The target is a NifU family protein from the SUF system of Candidatus Woesearchaeota, a family associated with iron-sulfur cluster assembly. The sequence used here may be just one domain of it.

Target sequence: MDELYREVLLDHYKNPHNKGIILKPNIHKEDSNPLCGDMVEIFIRLKGEKIENITFEGKGCVISQTSASILTDELKGKTLKDVQNMTREDLLDLIGLQLTPTRVKCAMLPLSAIKKGIIDYEAKK

The starting design, an 85-residue minibinder: ERRKKILGYDAILEEKKDGKNPIFILQADIKGKILRNILVNGRLYVYLIVDGVEELIYVLDTSKVPDDEQTIEDFFIIFANSLIQ

Here is the predicted structure of the unmutated complex.
């Protein structure tokens, strides 16, 4: 990782992309890690099977918030199937950080919440 | 003072509880350079020590997150990644 990319990561922390709510979302999911207090709330508006807009809120560690900001940028325009197929390795490559095992769980919280929200949405169809 | 393993490097975490705001200090030798982060009162100070010469390389507003062990460790991981080749 170079210093230019480090600044991109820090900018996602300083100025989170897509932080906020969506009124009347198609998918709304909250997930948390109660041991460390990290919490994320995911809001998705769909057009068909595609993500038209996606936002997040919550309190979390630096890694989880940065992950959510980067991830929500990537997911706009993707299908729900694309998101369900995204692996842990895909997310870690997207973030571009080598993380300790404990911090990988922090990075995964937003993706896990989104996937759980999609499962709930699919169950209600 | 606690010893931690971060990205395979031996790091030392110190917390000073003197005064109103805790001070967290986390440092490790990463490939011959000492990375030292200091977290206090919603600010992160990042130092790099090379051949005994200490330089402040970054100051960051961290007031959006608590001053705690997880915060200083997360930022340490970010800066350490830029030193690893």
């Amino acid at each position: 990782m170079d210093e230019l990319y480090r600044e991109v990561l820090l900018d996602h922390y300083k100025n989170p992309h897509n932080k906020g709510i969506i009124l009347k979302p198609n998918i709304h999911k909250e997930d948390s890690n109660p041991l460390c207090g990290d919490m994320v709330e995911i809001f998705i508006r769909l057009k068909g099977e595609k993500i038209e807009n996606i936002t997040f809120e919550g309190k979390g560690c630096v890694i989880s918030q940065t992950s959510a900001s980067i991830l929500t940028d990537e997911l706009k325009g993707k299908t729900l199937k694309d998101v369900q197929n995204m692996t842990r390795e895909d997310l870690l490559d997207l973030i571009g950080l080598q993380l300790t095992p404990t911090r990988v769980k922090c990075a995964m919280l937003p993706l896990s919440a989104i996937k759980k929200g999609i499962i709930d949405y699919e169950a209600k169809k | 003072e606690r010893r931690k393993k971060i990205l395979g490097y031996d790091a030392i975490l110190e917390e000073k509880k003197d005064g109103k705001n805790p001070i967290f200090i986390l440092q490790a030798d990463i490939k011959g350079k000492i990375l030292r982060n200091i977290l206090v009162n919603g600010r992160l100070y990042v130092y790099l020590i090379v051949d005994g010469v200490e330089e402040l390389i970054y100051v960051l507003d961290t007031s959006k997150v608590p001053d705690d062990e997880q915060t200083i460790e997360d930022f340490f991981i970010i800066f350490a990644n830029s030193l690893i080749q």

The site on the target includes a helix bearing Arg6, Glu7, Leu10, Tyr13 and Lys14, the helical residues Val62, Ile63 and Arg103, and loops holding Met1, Cys36, Cys61 and Leu97 to Leu99. The binder meets it with a helix, a strand and nearby loops. All structures here are models, so every effect on binding is a prediction and none has been measured. Substitutions are always in the binder, and each mutant is compared with the working design, the best one so far.

## Positions 74 and 75

Glutamine in place of Asp74, with tryptophan in place of Phe75, ranks far lower than the starting design. In the binder's helix, Asp74 forms a salt bridge with the target's Arg103 and hydrogen bonds to the backbone of its Val62 and Ile63. Phe75 rests against the target's Leu10, Tyr13 and Val62. The mutant cannot be placed reliably, and either the lost charge or the bulkier ring could be responsible.

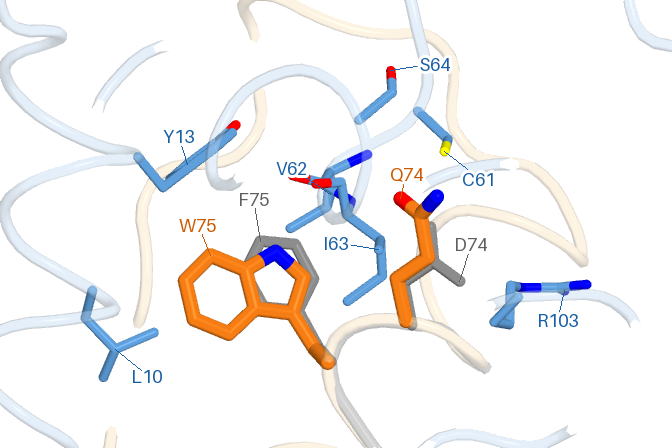
Gln74 and Trp75 overlaid on the earlier pose near the target's Tyr13, Val62 and Arg103, with old side chains gray, new ones orange and target residues blue. Each close-up shows one of several predicted models, with close polar atoms joined by dashes; some don't hold up in repeat predictions, and the text doesn't count them.

## Positions 73 and 81

With alanine in place of Glu73 and valine in place of Asn81, predicted binding is greatly reduced. Both sit in the helix, where Glu73 pairs with the target's Arg103 and Asn81 hydrogen bonds to the backbone of the target's Gln98. Neither new side chain can make such polar interactions, which may be why no dependable pose emerges.

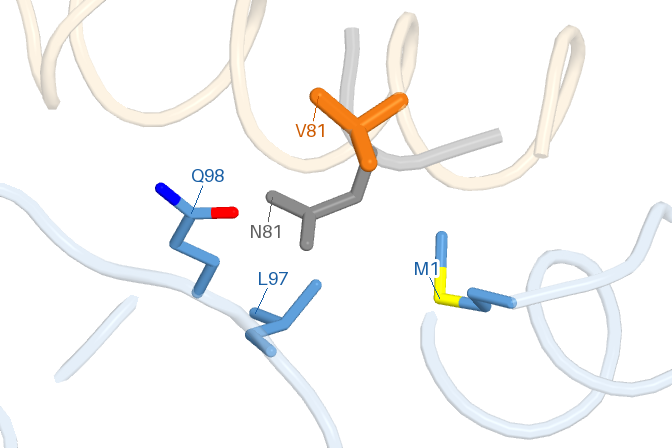
Valine in place of Asn81, overlaid on the earlier pose beside the target's Met1, Leu97 and Gln98.

## Positions 41 and 66

Aspartate in place of Asn41, together with glutamate in place of Pro66, is predicted to be advantageous. Neither loop position keeps a steady contact with the target before or after, and the binder's Val65 even loses touch with the target's Tyr13, so the contacts do not explain the gain. Added negative charge or a more flexible loop might contribute. Both substitutions enter the working design.

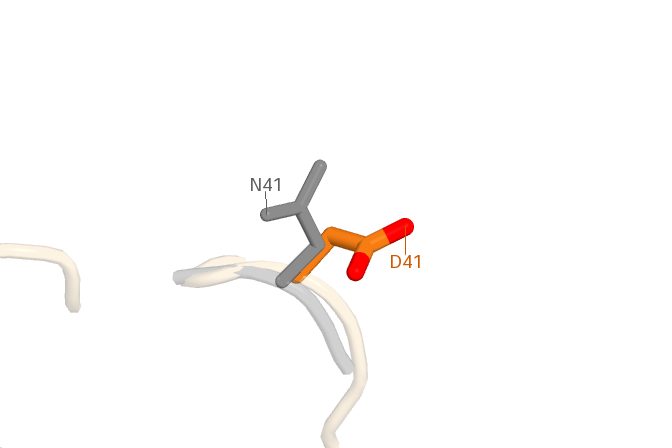
Aspartate in place of Asn41, with no target residue near enough to draw.

## Positions 7 and 78

Serine in place of Leu7 and leucine in place of Ile78 are together predicted to be very damaging. Leu7 reaches from a loop to the target's Gln98 and Leu99, while Ile78, in the helix, lies against the target's Leu10 and Leu97. The mutant's position on the target is uncertain. Serine gives up nonpolar surface and leucine moves a branch point, so either might spoil the fit.

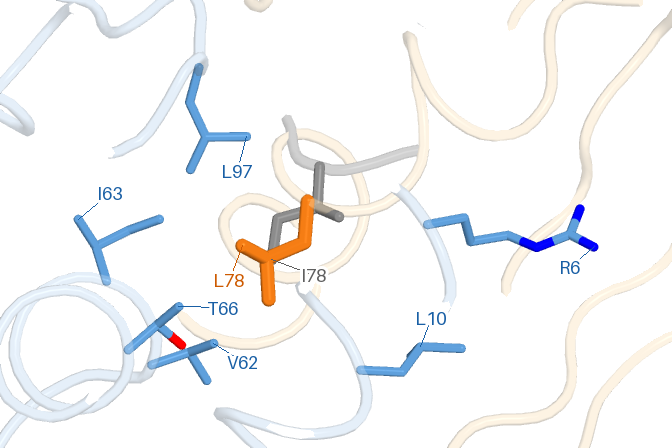
Leucine in place of Ile78, among the target's Leu10, Ile63 and Leu97.

## Positions 74 and 78

A mutant with glutamine in place of Asp74 and tyrosine in place of Ile78 ranks much lower. It has no trustworthy pose from which to read new contacts. Neutral glutamine cannot keep the salt bridge to the target's Arg103, and tyrosine may be too large for the space by the target's Leu10 and Leu97.

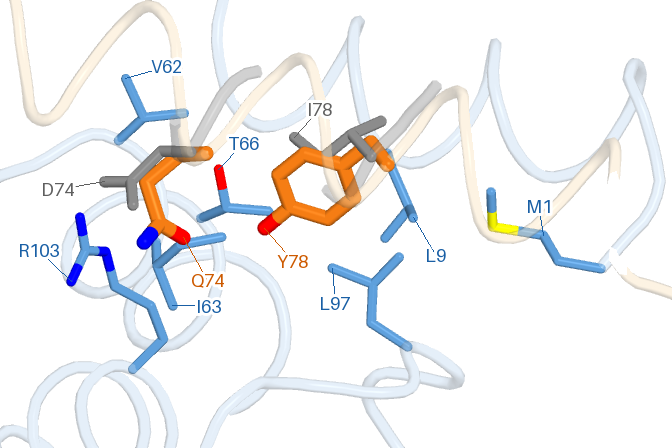
Gln74 and Tyr78 overlaid on the earlier pose, near the target's Ile63, Leu97 and Arg103.

## Positions 73 and 85

Predicted binding is sharply reduced by tyrosine in place of Glu73 and aspartate in place of Gln85. Tyrosine leans on the target's Arg103 but cannot form glutamate's salt bridge. At the binder's tail, where Gln85 only grazes the target's Met1, aspartate hydrogen bonds to that residue's backbone and to the target's Gln98. The binder's Val65 also leaves the target's Val62. New bonds at a chain end apparently do not repay these losses.

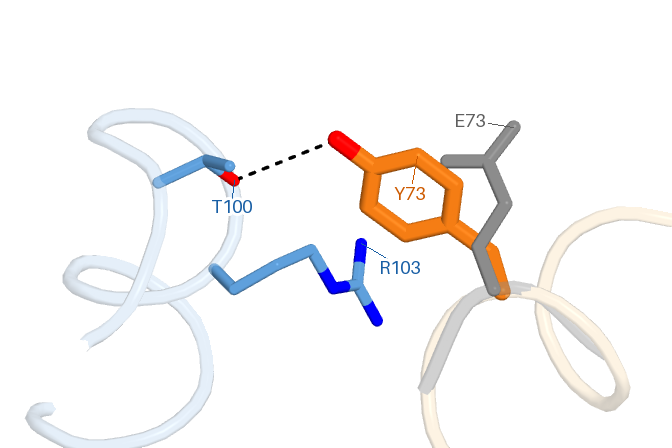
Tyrosine in place of Glu73, beside the target's Thr100 and Arg103.

## Positions 75 and 81

Leucine in place of Phe75, paired with glutamine in place of Asn81, ranks far below the working design. Of the ring's partners on the target, leucine keeps Val62 but loses Leu10 and Tyr13. Gln81 adds a hydrogen bond to the backbone of the target's Gly96, yet slips off its Met1. The binder's Leu7, Val65 and Asp74 lose contacts too, suggesting that the interface loosens beyond the substituted positions.

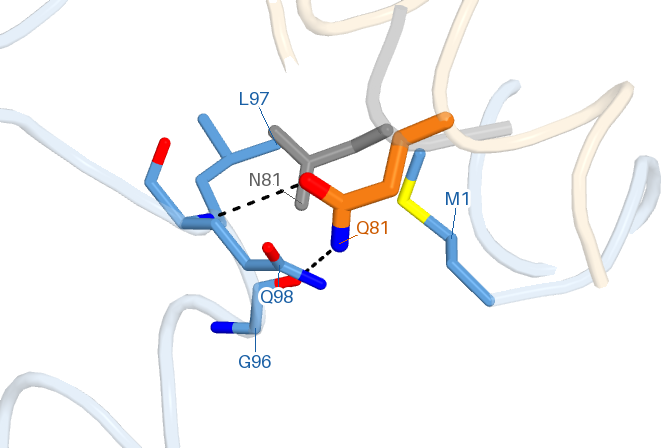
Glutamine in place of Asn81, with the target's Met1, Gly96, Leu97 and Gln98.

## Positions 62 and 64

Valine in place of Thr62 and histidine in place of Lys64 are predicted to be highly damaging as a pair. In this binder loop, Thr62 just brushes the target's Tyr13, and Lys64 hydrogen bonds to the backbone of the target's Lys14. The mutant yields no reliable pose. Histidine may lack lysine's reach, or the loop may need threonine's hydroxyl to hold its shape.

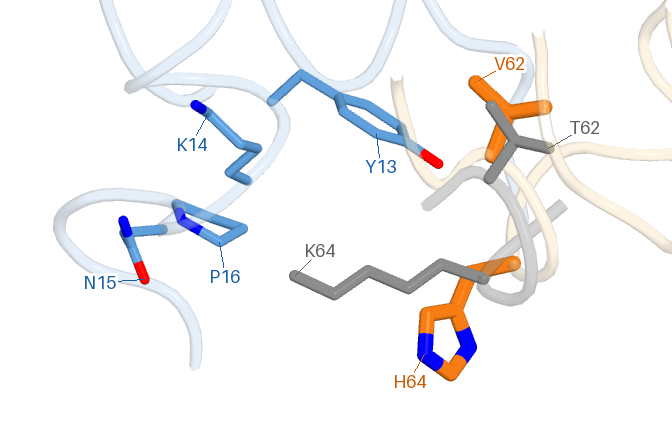
Val62 and His64 overlaid on the earlier pose, near the target's Tyr13, Lys14 and Pro16.

## Positions 58 and 70

With phenylalanine in place of Tyr58 and histidine in place of Gln70, predicted binding is improved. On the binder's strand, Phe58 stays against the target's Leu10 but gives up tyrosine's hydrogen bonds to the target's Glu7 and Lys14. In the helix, His70 keeps glutamine's contacts with the target's Cys61 and Arg103, reaches its Cys36, and adds a hydrogen bond from its own backbone to that arginine.

Elsewhere, the binder's Glu66 gains a salt bridge with the target's Lys59, while the binder's Lys64, Asp74 and Ile78 each give up a contact. A better fit of the histidine ring by the cysteines is a plausible explanation, though neither substitution is tested alone. Both are carried into the working design.

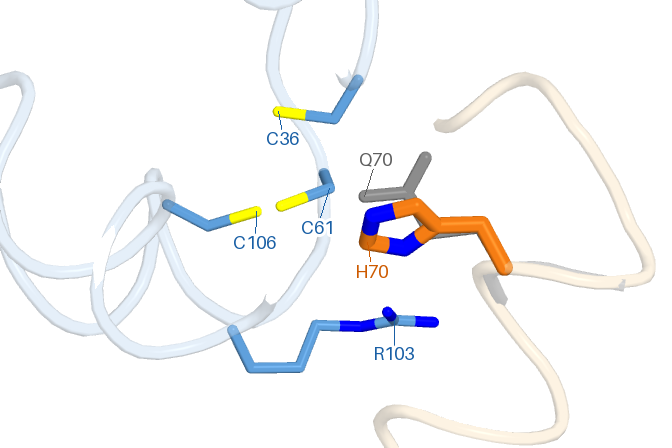
Histidine in place of Gln70, near the target's Cys36, Cys61, Arg103 and Cys106.

## Positions 75 and 78

Tyrosine in place of both Phe75 and Ile78 ranks far lower. Phe75 covers the target's Leu10, Tyr13 and Val62, and Ile78 now touches the target's Ile63 and Leu97. No convincing pose is found for the mutant. Extra bulk and hydroxyl groups probably suit this largely nonpolar surface poorly.

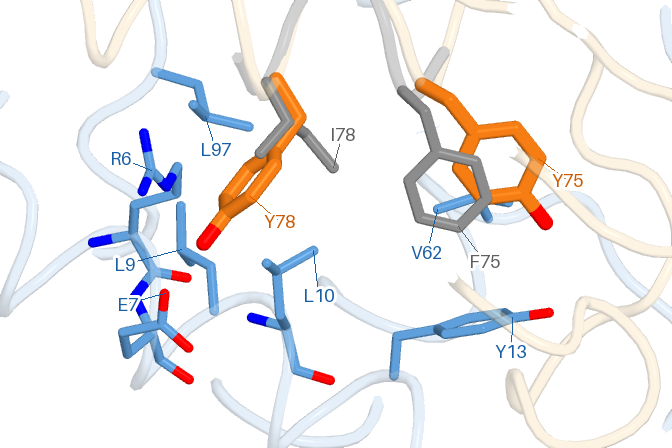
Tyr75 and Tyr78 overlaid on the earlier pose, among the target's Leu10, Tyr13, Val62 and Leu97.

## Positions 73 and 74

Methionine in place of Glu73, with leucine in place of Asp74, is predicted to be severely damaging. Both acids form salt bridges with the target's Arg103, and the mutant without them has no reliable placement. Nonpolar side chains cannot balance the arginine's charge, a likely reason that fits the other mutants at these positions.

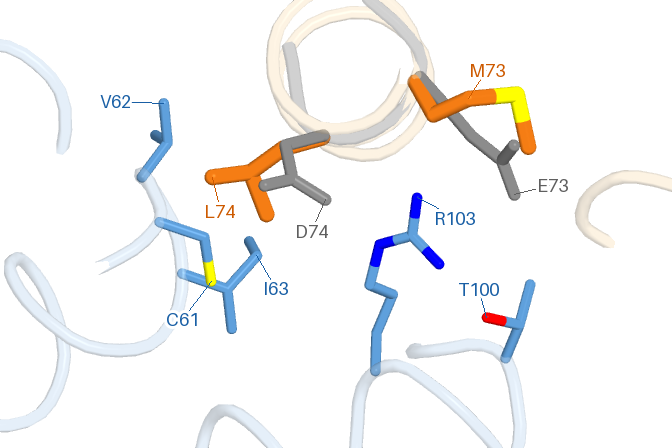
Met73 and Leu74 overlaid on the earlier pose, near the target's Val62, Ile63 and Arg103.

## Positions 71 and 75

For proline in place of Thr71 and histidine in place of Phe75, predicted binding is much reduced. Thr71 has only a glancing contact with the target's Val62, but proline removes a backbone NH and may distort the helix. Histidine puts a smaller, polar ring where phenylalanine meets the target's Leu10 and Tyr13. The pose is too uncertain to show what either does.

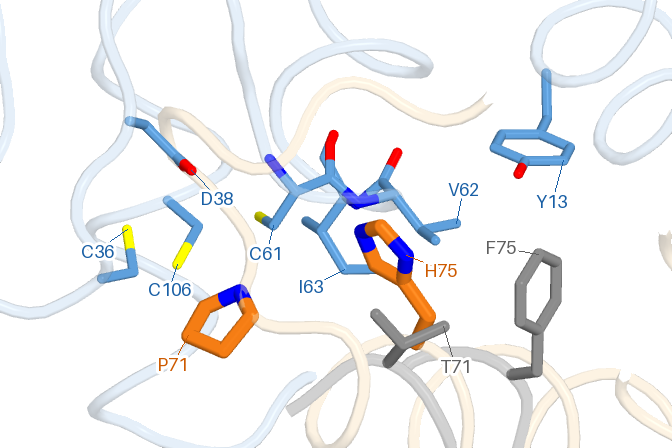
Pro71 and His75 overlaid on the earlier pose, near the target's Tyr13, Cys61 and Val62.

## Positions 7 and 64

Isoleucine in place of Leu7, combined with phenylalanine in place of Lys64, ranks much lower. Ile7 preserves the contacts with the target's Gln98 and Leu99. In the working design, Lys64 now lies along the target's Tyr13 and hydrogen bonds to its backbone, whereas phenylalanine hardly meets it. This points toward position 64, although an effect of isoleucine cannot be excluded.

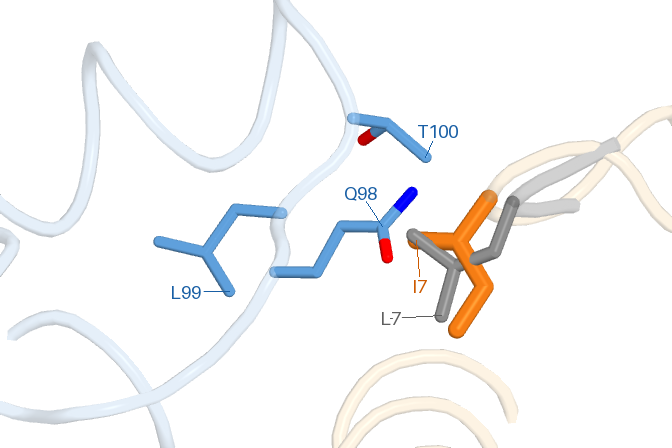
Isoleucine in place of Leu7, next to the target's Gln98, Leu99 and Thr100.

## Positions 77 and 79

Tyrosine in place of Ile77 and glutamate in place of Phe79 leave predicted binding greatly reduced. From the helix, Ile77 touches the target's Arg103, and Phe79 rests on the target's Arg6 and Leu10. The mutant does not settle into a credible pose. Glutamate might seem a match for Arg6, but it trades a broad nonpolar ring for a charge beside a leucine, and tyrosine may crowd Arg103.

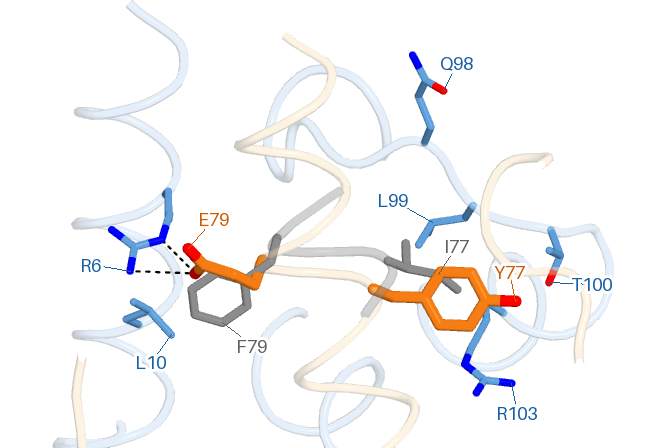
Tyr77 and Glu79, with the target's Arg6, Leu10 and Arg103.

## Positions 70 and 85

Asparagine in place of both His70 and Gln85 is predicted to be very damaging. Asn70 retains the backbone hydrogen bond to the target's Arg103 but no longer nestles against it or the target's Cys36 and Cys61. Asn85 draws back from the target's Met1. Other contacts shift both ways, with the binder's Glu66 losing its salt bridge and its Lys64 regaining a hydrogen bond. Asparagine may simply be too short at position 70, where glutamine and histidine both reach the target's Cys61.

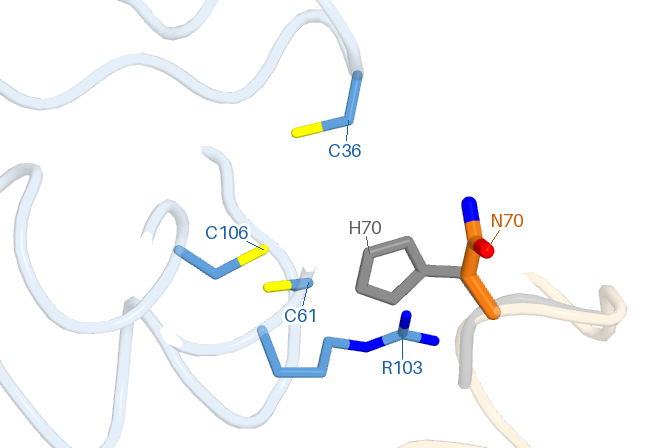
Asparagine in place of His70, near the target's Cys36, Cys61 and Arg103.

## Positions 66 and 78

Glycine in place of Glu66, with tyrosine in place of Ile78, ranks far lower. Glycine cannot pair with the target's Lys59 and may slacken the loop, while tyrosine could crowd the target's Ile63 and Leu97. As with the earlier Tyr78 mutants, no dependable pose results. That makes tyrosine a suspect, though it always comes with another substitution.

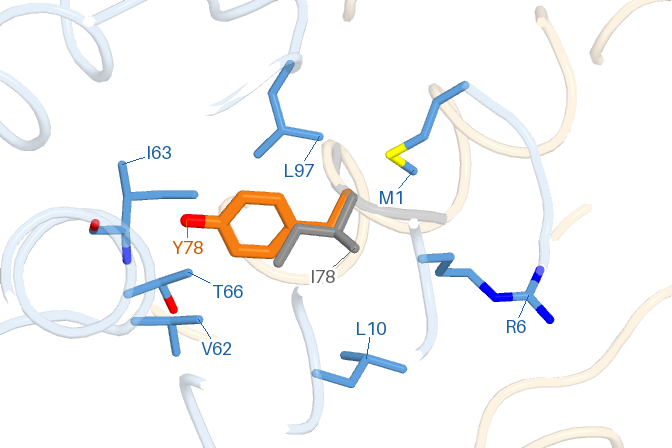
Tyrosine in place of Ile78, overlaid on the earlier pose among the target's Leu10, Ile63 and Leu97.

## Positions 61 and 75

Glutamate in place of Asp61 and histidine in place of Phe75 are jointly predicted to be highly damaging. Asp61, on the strand, hydrogen bonds to the target's Tyr13 through its own backbone, which glutamate could in principle also do. The mutant's pose is unreliable, but the polar ring facing the target's Leu10 and Val62 seems the likelier cause.

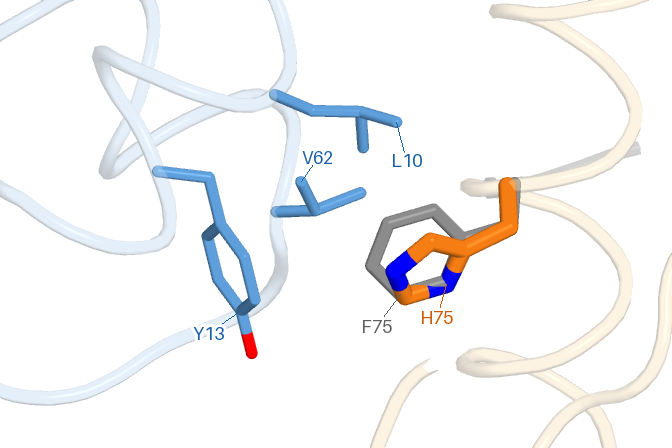
Histidine in place of Phe75, facing the target's Leu10, Tyr13 and Val62.

## What this target wants

The best design overall carries Asp41, Phe58, Glu66 and His70. It ranks far higher than the start, and its interface is predicted with confidence.

Final sequence: ERRKKILGYDAILEEKKDGKNPIFILQADIKGKILRNILVDGRLYVYLIVDGVEELIFVLDTSKVEDDEHTIEDFFIIFANSLIQ

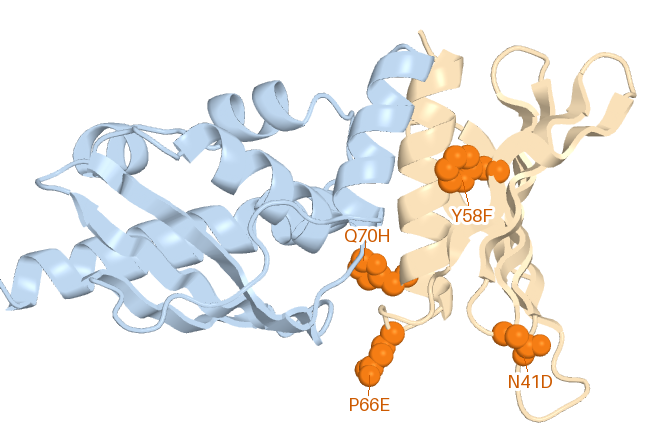
The final complex, with the target pale blue, the binder pale orange and side chains that differ from the start as orange spheres.

Because the substitutions come in pairs, preferences at single positions are inferences. The predictions favor a binder helix with a nonpolar face: Phe75 over the target's Leu10, Tyr13 and Val62, Ile78 against its Ile63 and Leu97, and Phe79 by its Arg6 and Leu10. Alongside that face, they favor acids at binder positions 73 and 74 for the target's Arg103, and histidine at 70 to reach the target's Cys36 and Cys61.

Around the rim, the favored binder offers Phe58 to the target's Leu10, Lys64 to its Tyr13 backbone, Glu66 to its Lys59, and Leu7 and Asn81 to the loop around its Gln98. The predictions argue against neutralizing either acid at Arg103, shortening position 70, putting an aromatic ring at 64, or adding bulk or polarity to the nonpolar face. Even conservative replacements at 75 and 78 appear only in mutants that rank far lower, suggesting that this surface asks for a precise shape as well as the appropriate chemistry.